Client: Which surface does this nanobody cover on its target, a Burkholderiales 3-hydroxyacyl-ACP dehydratase of the FabZ family?

The target is: MNFDAAHILHVMPQRYPMLLIDRFEALPDPERGLAFKNITLNEPCYQHVQGTPVADEMLAYPLALLLESFGQGVGLLLSQQGFLAQTQEQWAVVFGEFIGVEVKGGAYPGDRLRHEIKLDLVSATMAVASGETRVGERSIVSYRSVKVFRVPHATLVRELSDA

The starting nanobody is: QVQLQESGGGLVQPGGSLRLSCAASGSDLNINLAGWYRQPPGKQREWVATILADGSTAYADSVKGRFAISRDNAKNTVYLQMNDLKPEDTAVYYCNAVIGGVMSWGQGTQVTVSS

Here is the predicted structure of the unmutated complex.
């Protein structure tokens, strides 16, 4: 199932400025998915970039945000898989360590992050994903293993609502 | 304007340990994301470790199993515990953090691993 922005807002708990996926596309292989993030000059992370000329390295999309964006893509793929639909209560995901992260390049304003995601293992309590992030034909980051665990969604929602 | 200040660097022998701290000031908001980078002598800055919004972590292969990143939201501080230090770990270490979607960098702290 492809997710447009409205559907992503219904599924994802994150909001501005930390909702970092614009679109999700299903693939014929149900264990795979594509998630996308457009990078613009209007991103909050560029708030303090001033002057001309500006060095290219100051415009690189921060790796921490790129990793967070990939993780959100994994969450969307798991949601599509029904990973969170269990027994008596809905479940949310909590990420473990990202293992085997290899940084090969960067992304810049005007680029579109394309997260290519594969679920390598799905069990009752956890999942393992792998993949890569591309900009056009360039692979910029690869992920050997991202572990994902389930937690009761009701506990997570109650804590957010109590704020 | 958020400011980040690293501390905890110094001179240590191979096999030793150091704990770096990165304290944020100038905002009431918590650190969302944080990372550590290092610049070895004569080399480009390289990524070391990241802690994400939900507390999940990622490490460069060169430090996996020896370094641990953590966060204390009550103190608005990010830590890098560095164990089993090697001469190759000698660098200026920089933290960065995302607070309210805005990325800030610290000024750096020197770590030197030498016998």
């Amino acid at each position: 199932m492809n997710f447009d922005a409205a559907h992503i807002l219904h599924v994802m708990p994150q909001r501005y400025p930390m909702l970092l996926i614009d679109r999700f596309e299903a693939l014929p292989d149900p264990e795979r998915g594509l998630a996308f993030k457009n990078i613009t000059l209007n991103e909050p992370c560029y708030q303090h970039v001033q002057g001309t000329p500006v060095a290219d390295e100051m415009l690189a999309y921060p790796l921490a945000l790129l990793l967070e964006s990939f993780g959100q893509g994994v969450g969307l793929l798991l949601s599509q898989q029904g990973f969170l639909a269990q027994t008596q209560e809905q479940w949310a995901v909590v990420f473990g360590e990202f293992i085997g992260v290899e940084v090969k390049g960067g992304a810049y304003p005007g680029d579109r992050l394309r997260h290519e995601i594969k679920l390598d293992l799905v069990s009752a309590t956890m999942a393992v994903a792998s993949g890569e992030t591309r900009v056009g034909e360039r692979s910029i980051v690869s992920y050997r293993s991202v572990k994902v665990f389930r937690v009761p969604h009701a506990t997570l929602v109650r804590e957010l609502s109590d704020a | 304007q958020v400011q980040l200040q690293e501390s905890g660097g110094g001179l240590v022998q191979p096999g030793g340990s150091l704990r770096l701290s990165c304290a944020a000031s100038g905002s009431d908001l918590n650190i969302n994301l944080a990372g550590w980078y290092r610049q070895p002598p004569g080399k480009q800055r390289e990524w070391v470790a990241t802690i994400l919004a939900d507390g999940s972590t990622a490490y460069a292969d060169s430090v996996k199993g020896r370094f641990a990143i953590s966060r204390d939201n009550a103190k608005n501080t990010v830590y890098l515990q560095m164990n089993d230090l090697k001469p190759e770990d000698t660098a200026v270490y920089y933290c960065n953090a995302v607070i309210g979607g805005v990325m800030s960098w610290g000024q750096g702290t020197q770590v030197t691993v030498s016998s």

Consultant: It covers a largely nonpolar patch formed by the target's L63–E68 helical stretch, the strands and loop from F95 to V103, and loops around M18, C45 and Q47. Numbering is sequential along each chain, with no antibody scheme. All structures and outcomes here are computed predictions, with nothing measured in a lab.

Client: What's the verdict on S56N+Y59F in the first round?

Consultant: Unfavourable, with weaker predicted binding. In CDR2, S56 rests against target F95 and G96, and Y59 against target E97. The variant cannot be placed reliably, so neither the larger amide nor the missing hydroxyl can be singled out.

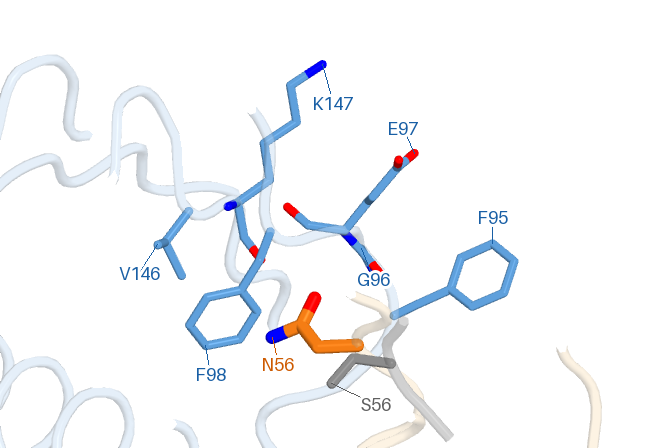
S56N near target F95, G96, E97 and F98, with the old side chain gray, the new one orange and target residues blue. Throughout, dashed lines are the polar contacts of just the one model drawn; the text counts only contacts that most of the models share.

Client: In the model, does L52W+T57H tighten or loosen the complex?

Consultant: It loosens the modelled complex greatly. CDR2's L52 meets target L67 and F98, while T57 makes a backbone hydrogen bond with that F98. Larger rings might crowd this junction, though the new pose is uncertain.

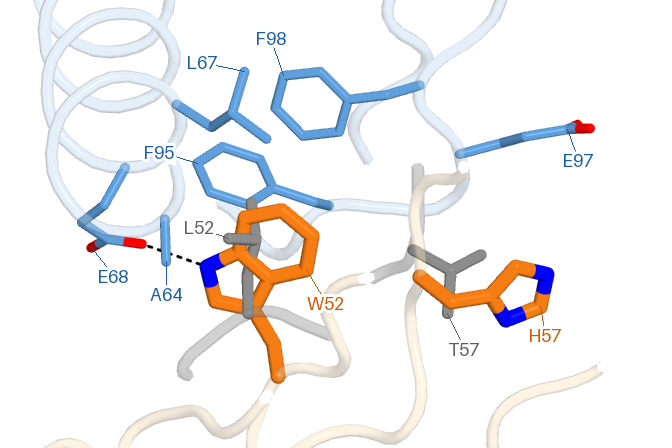
L52W+T57H beside target L67, F95 and F98.

Client: How does Y59S+G101S bind compared with the current lead?

Consultant: More weakly, the prediction says, with no dependable pose. Binder Y59 gives up the ring that lies against target E97. CDR3's G101, whose backbone bonds to target C45, gains a side chain. Either could be responsible.

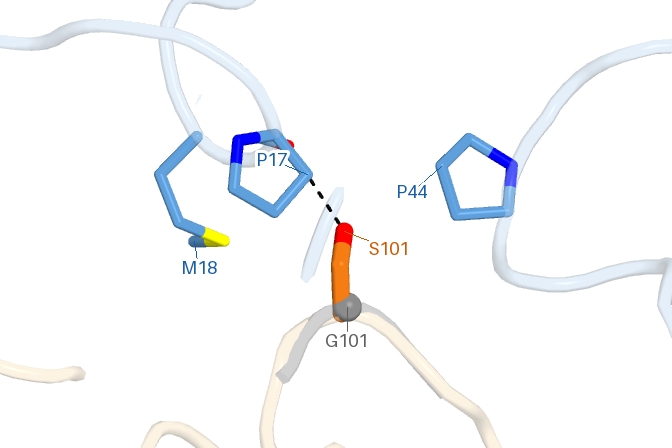
G101S near target P17, M18 and P44.

Client: What impact does Y59F+V98L have on binding strength?

Consultant: Predicted strength falls sharply. CDR3's V98 touches target L65, and leucine may be too long there. However, Y59 also loses its hydroxyl again, and the new contacts are unresolved.

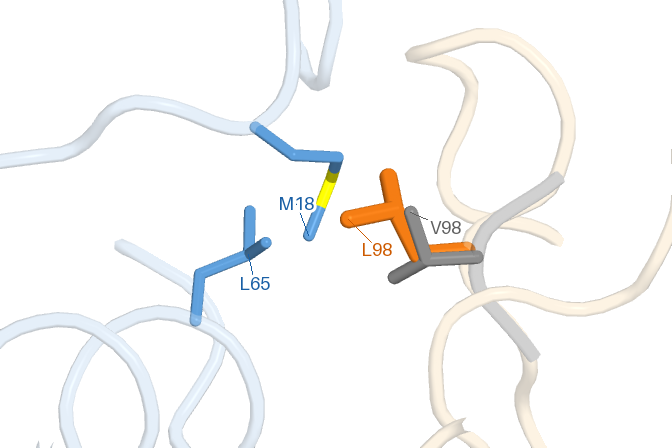
V98L overlaid on the earlier pose, near target M18 and L65.

Client: What's the verdict on G101P+V102P?

Consultant: Unfavourable: predicted binding weakens. Binder G101 bonds to target C45's backbone, and V102 leans on target Q47. Prolines restrict a loop and lack backbone NH groups, which could disturb this pairing, but no trustworthy pose shows it.

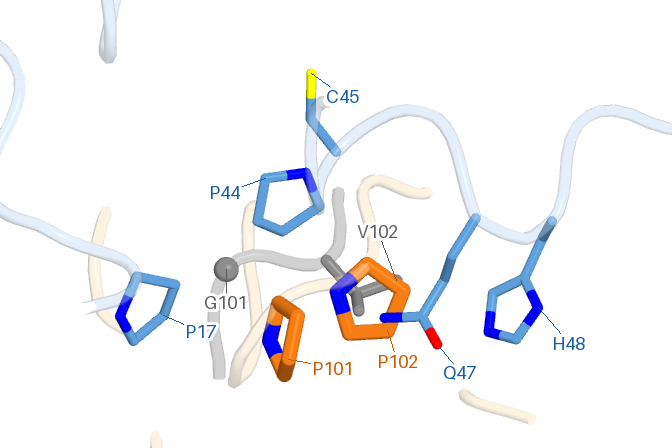
G101P+V102P near target P44, C45 and Q47.

Client: Does A58S tighten or loosen the modelled complex?

Consultant: It loosens it greatly, leaving the placement unclear. CDR2's A58 contacts target F98, near target L67 and V101. Serine adds only a hydroxyl, so I infer that this greasy spot tolerates polarity poorly.

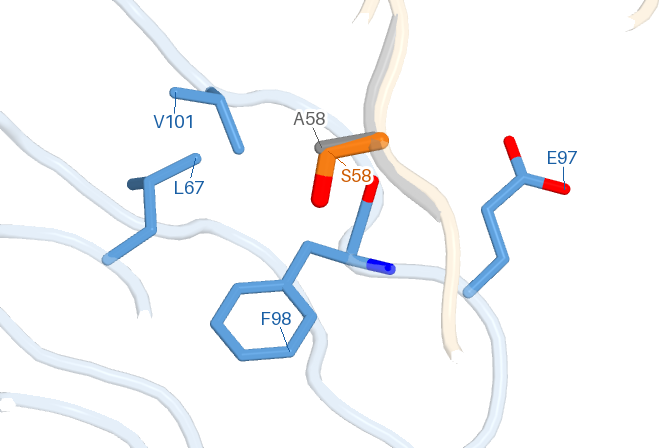
A58S overlaid on the earlier pose, near target L67, F98 and V101.

Client: How does A53H compare with the current lead?

Consultant: It is predicted to bind about equally, so it is not kept. CDR2's A53 only grazes target E68, and histidine merely brushes target E68 and L160, suggesting a peripheral position. Binder A58 loses its contact with target F98 at no evident cost.

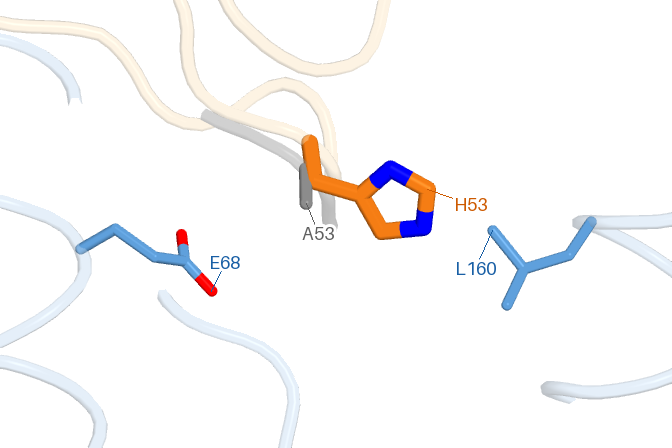
A53H near target E68 and L160.

Client: What is the impact of S56A+A58I?

Consultant: Predicted strength increases, and this becomes the current lead. Binder position 56 shifts from target F95 and G96 to F95 and F98, setting a methyl against both aromatic residues. Binder I58 keeps target F98 and adds target L67 and V101. Both substitutions are more hydrophobic, which plausibly suits this patch, but the round cannot divide the credit.

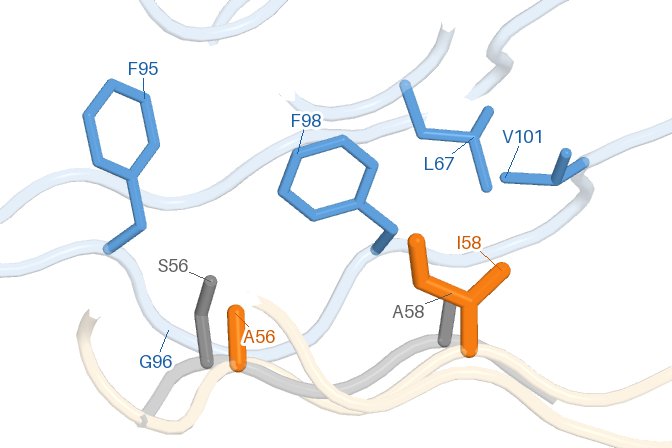
S56A+A58I among target L67, F95, F98 and V101.

Client: What's the verdict on D54S?

Consultant: Unfavourable, with weaker computed binding. CDR2's D54 both hydrogen-bonds to target F95's backbone and nestles against that residue. Serine keeps the bond but loses the snug contact, so aspartate's extra size or charge probably matters.

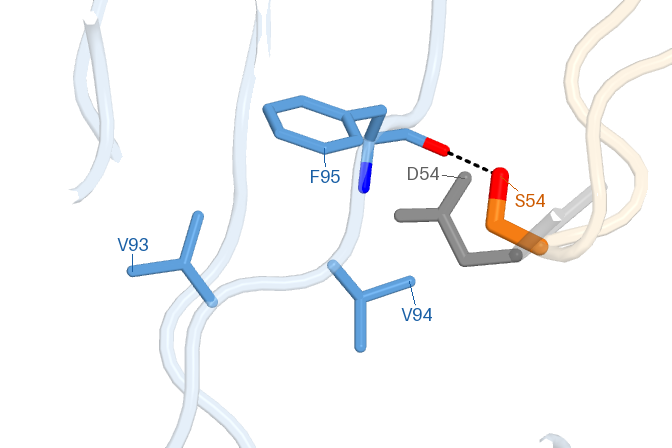
D54S beside target V93, V94 and F95.

Client: In the model, does A56T+I58F tighten or loosen the complex?

Consultant: It loosens the modelled complex markedly. Binder A56 and I58 both touch target F98, and both grow here. Crowding is plausible, although without a settled pose it remains an inference.

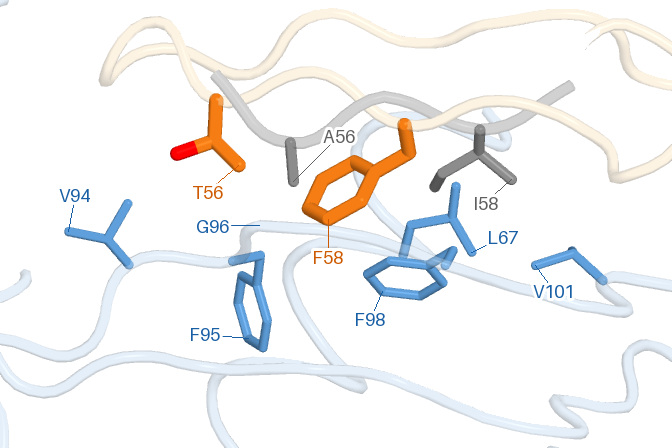
A56T+I58F near target L67, F95, F98 and V101.

Client: How does G100V bind relative to the current lead?

Consultant: Much the same in the prediction, and the lead stays. CDR3's G100 hardly reaches target P17, whereas valine sits against it. The extra contact brings no clear benefit.

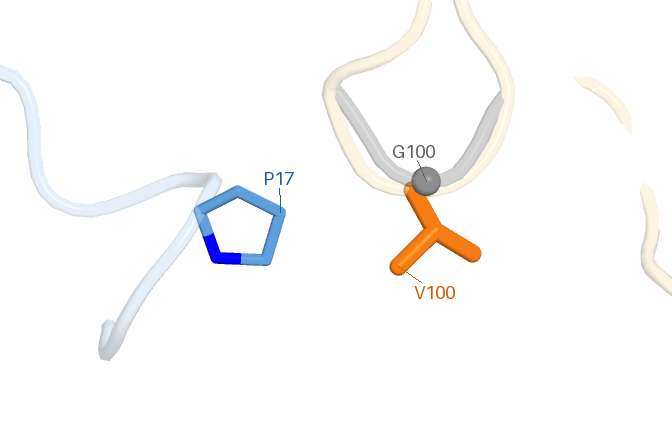
G100V beside target P17.

Client: What impact does A56S+V102R have?

Consultant: Predicted strength drops steeply, and the pose becomes unreliable. A hydroxyl returns to binder position 56, beside target F95 and F98, while a long, charged arginine replaces the valine against target Q47. This round cannot separate them.

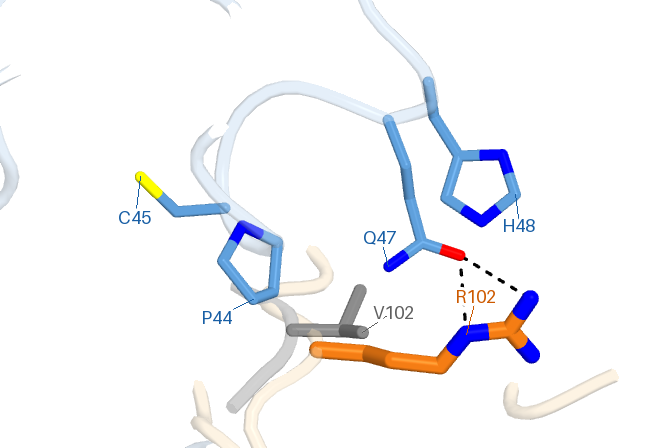
V102R near target P44, C45, Q47 and H48.

Client: What's the verdict on N32W+V102R?

Consultant: Favourable: predicted binding improves, making this the current lead. Binder R102 keeps valine's contact with target Q47 and adds a hydrogen bond to it. In CDR1, N32 touches target M18, but W32 finds no consistent partner. Elsewhere, binder D54 gains target V94 and binder L33 loses target E68.

The new bond is an appealing explanation, though neither substitution is isolated. Since arginine is tolerated here, suspicion for the previous round shifts toward A56S.

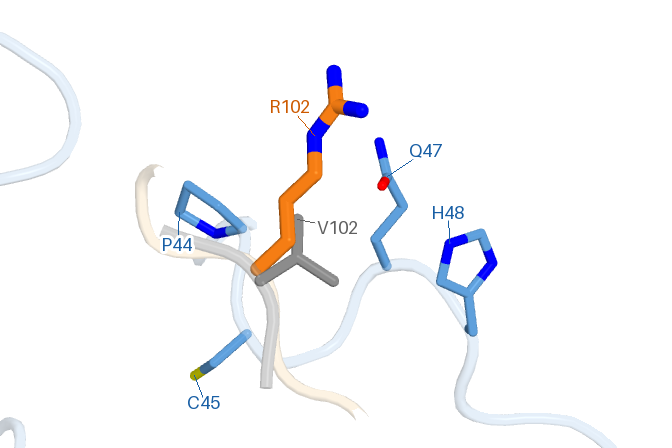
V102R with target Q47 and neighbouring P44, C45 and H48.

Client: Does M103E tighten or loosen the modelled complex?

Consultant: It loosens it greatly. CDR3's M103 lies against target P62, a nonpolar ring that offers a carboxylate no partner. The cost may come from burying that charge, but the variant's position is uncertain.

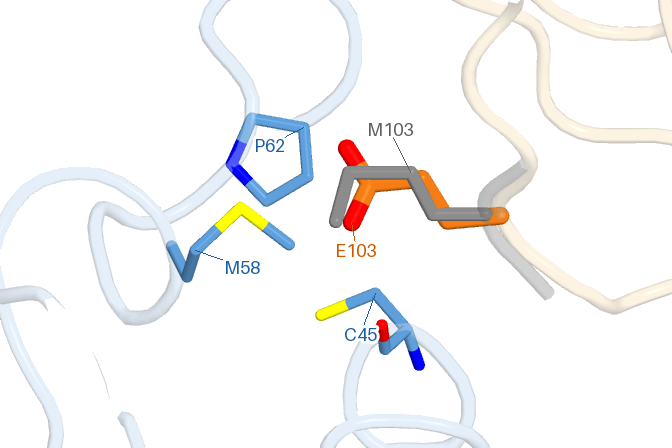
M103E overlaid on the earlier pose, near target C45, M58 and P62.

Client: How does I58A compare with the current lead?

Consultant: It is predicted to bind far more tightly and takes over as the lead. Binder I58 presses on target L67, F98 and V101, which alanine only skims. Meanwhile, binder L52 gains contact with target A64 and L67, and binder L33 regains target E68, although D54 loses target V94.

The smaller side chain may let its neighbours settle against the helix. This also hints that S56A drove the earlier paired gain, though the background has since changed.

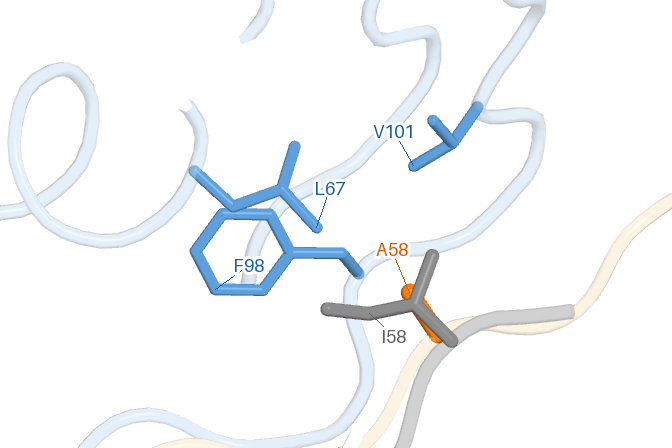
I58A facing target L67, F98 and V101.

Client: What is the impact of L33Y+L52N?

Consultant: Predicted strength decreases sharply, with no credible placement. CDR1's L33 covers target M18, A64 and E68, and CDR2's L52 covers target A64, L67 and F98. A bulkier ring and a polar amide could each spoil that largely hydrophobic fit.

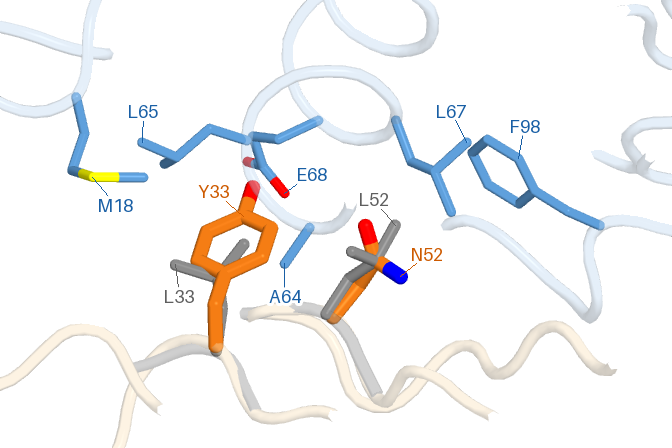
L33Y+L52N overlaid on the earlier pose, near target M18, A64, L67 and F98.

Client: What's the verdict on Y59L+G101Y?

Consultant: Strongly unfavourable for predicted binding. Binder L59 loses tyrosine's contact with target E97 and only grazes target V101. Binder Y101 keeps the backbone bond to target C45 and adds contacts with target P17 and M18. Binder D54, A56 and A58 gain target V94, G96 and F98 respectively, while L33 loses target E68. With so much gained, the contacts do not readily explain the drop.

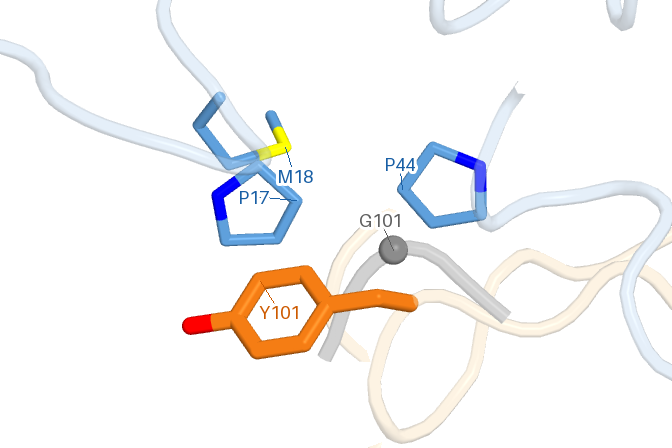
G101Y near target P17, M18 and P44.

Client: Which design comes out best overall?

Consultant: The one from round fifteen, which differs from the start by N32W+S56A+V102R. It is predicted to bind far better, with a confidently modelled interface.

Its sequence is: QVQLQESGGGLVQPGGSLRLSCAASGSDLNIWLAGWYRQPPGKQREWVATILADGATAYADSVKGRFAISRDNAKNTVYLQMNDLKPEDTAVYYCNAVIGGRMSWGQGTQVTVSS

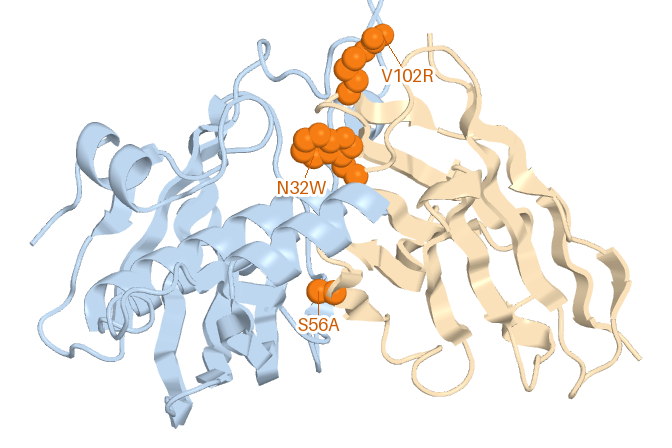
The final complex, with the target pale blue, the binder pale orange and side chains that differ from the start as orange spheres.

Client: So what does this target want from a binder?

Consultant: The predictions favour a close nonpolar fit over the target's helix, supplied by binder L33, W47, T50, L52 and V98, with small alanines at binder 56 and 58 near target F98. Binder M103 provides a nonpolar partner for target P62.

Polar anchors surround that core: binder D54 and T57 bond to the backbone of target F95 and F98, G101 to target C45, and R102 to target Q47. Framework K64 forms a salt bridge with target E97, which binder Y59 also touches. Of these, W47, T50 and K64 are never varied.

The predictions argue against polarity or bulk at binder 58, negative charge at 103 and shortening D54 to serine. Every variant replacing Y59 or G101 also fares worse, though always with a second substitution. Extra contacts alone do not reliably improve predicted binding, so favour side chains that leave room for their neighbours to fit.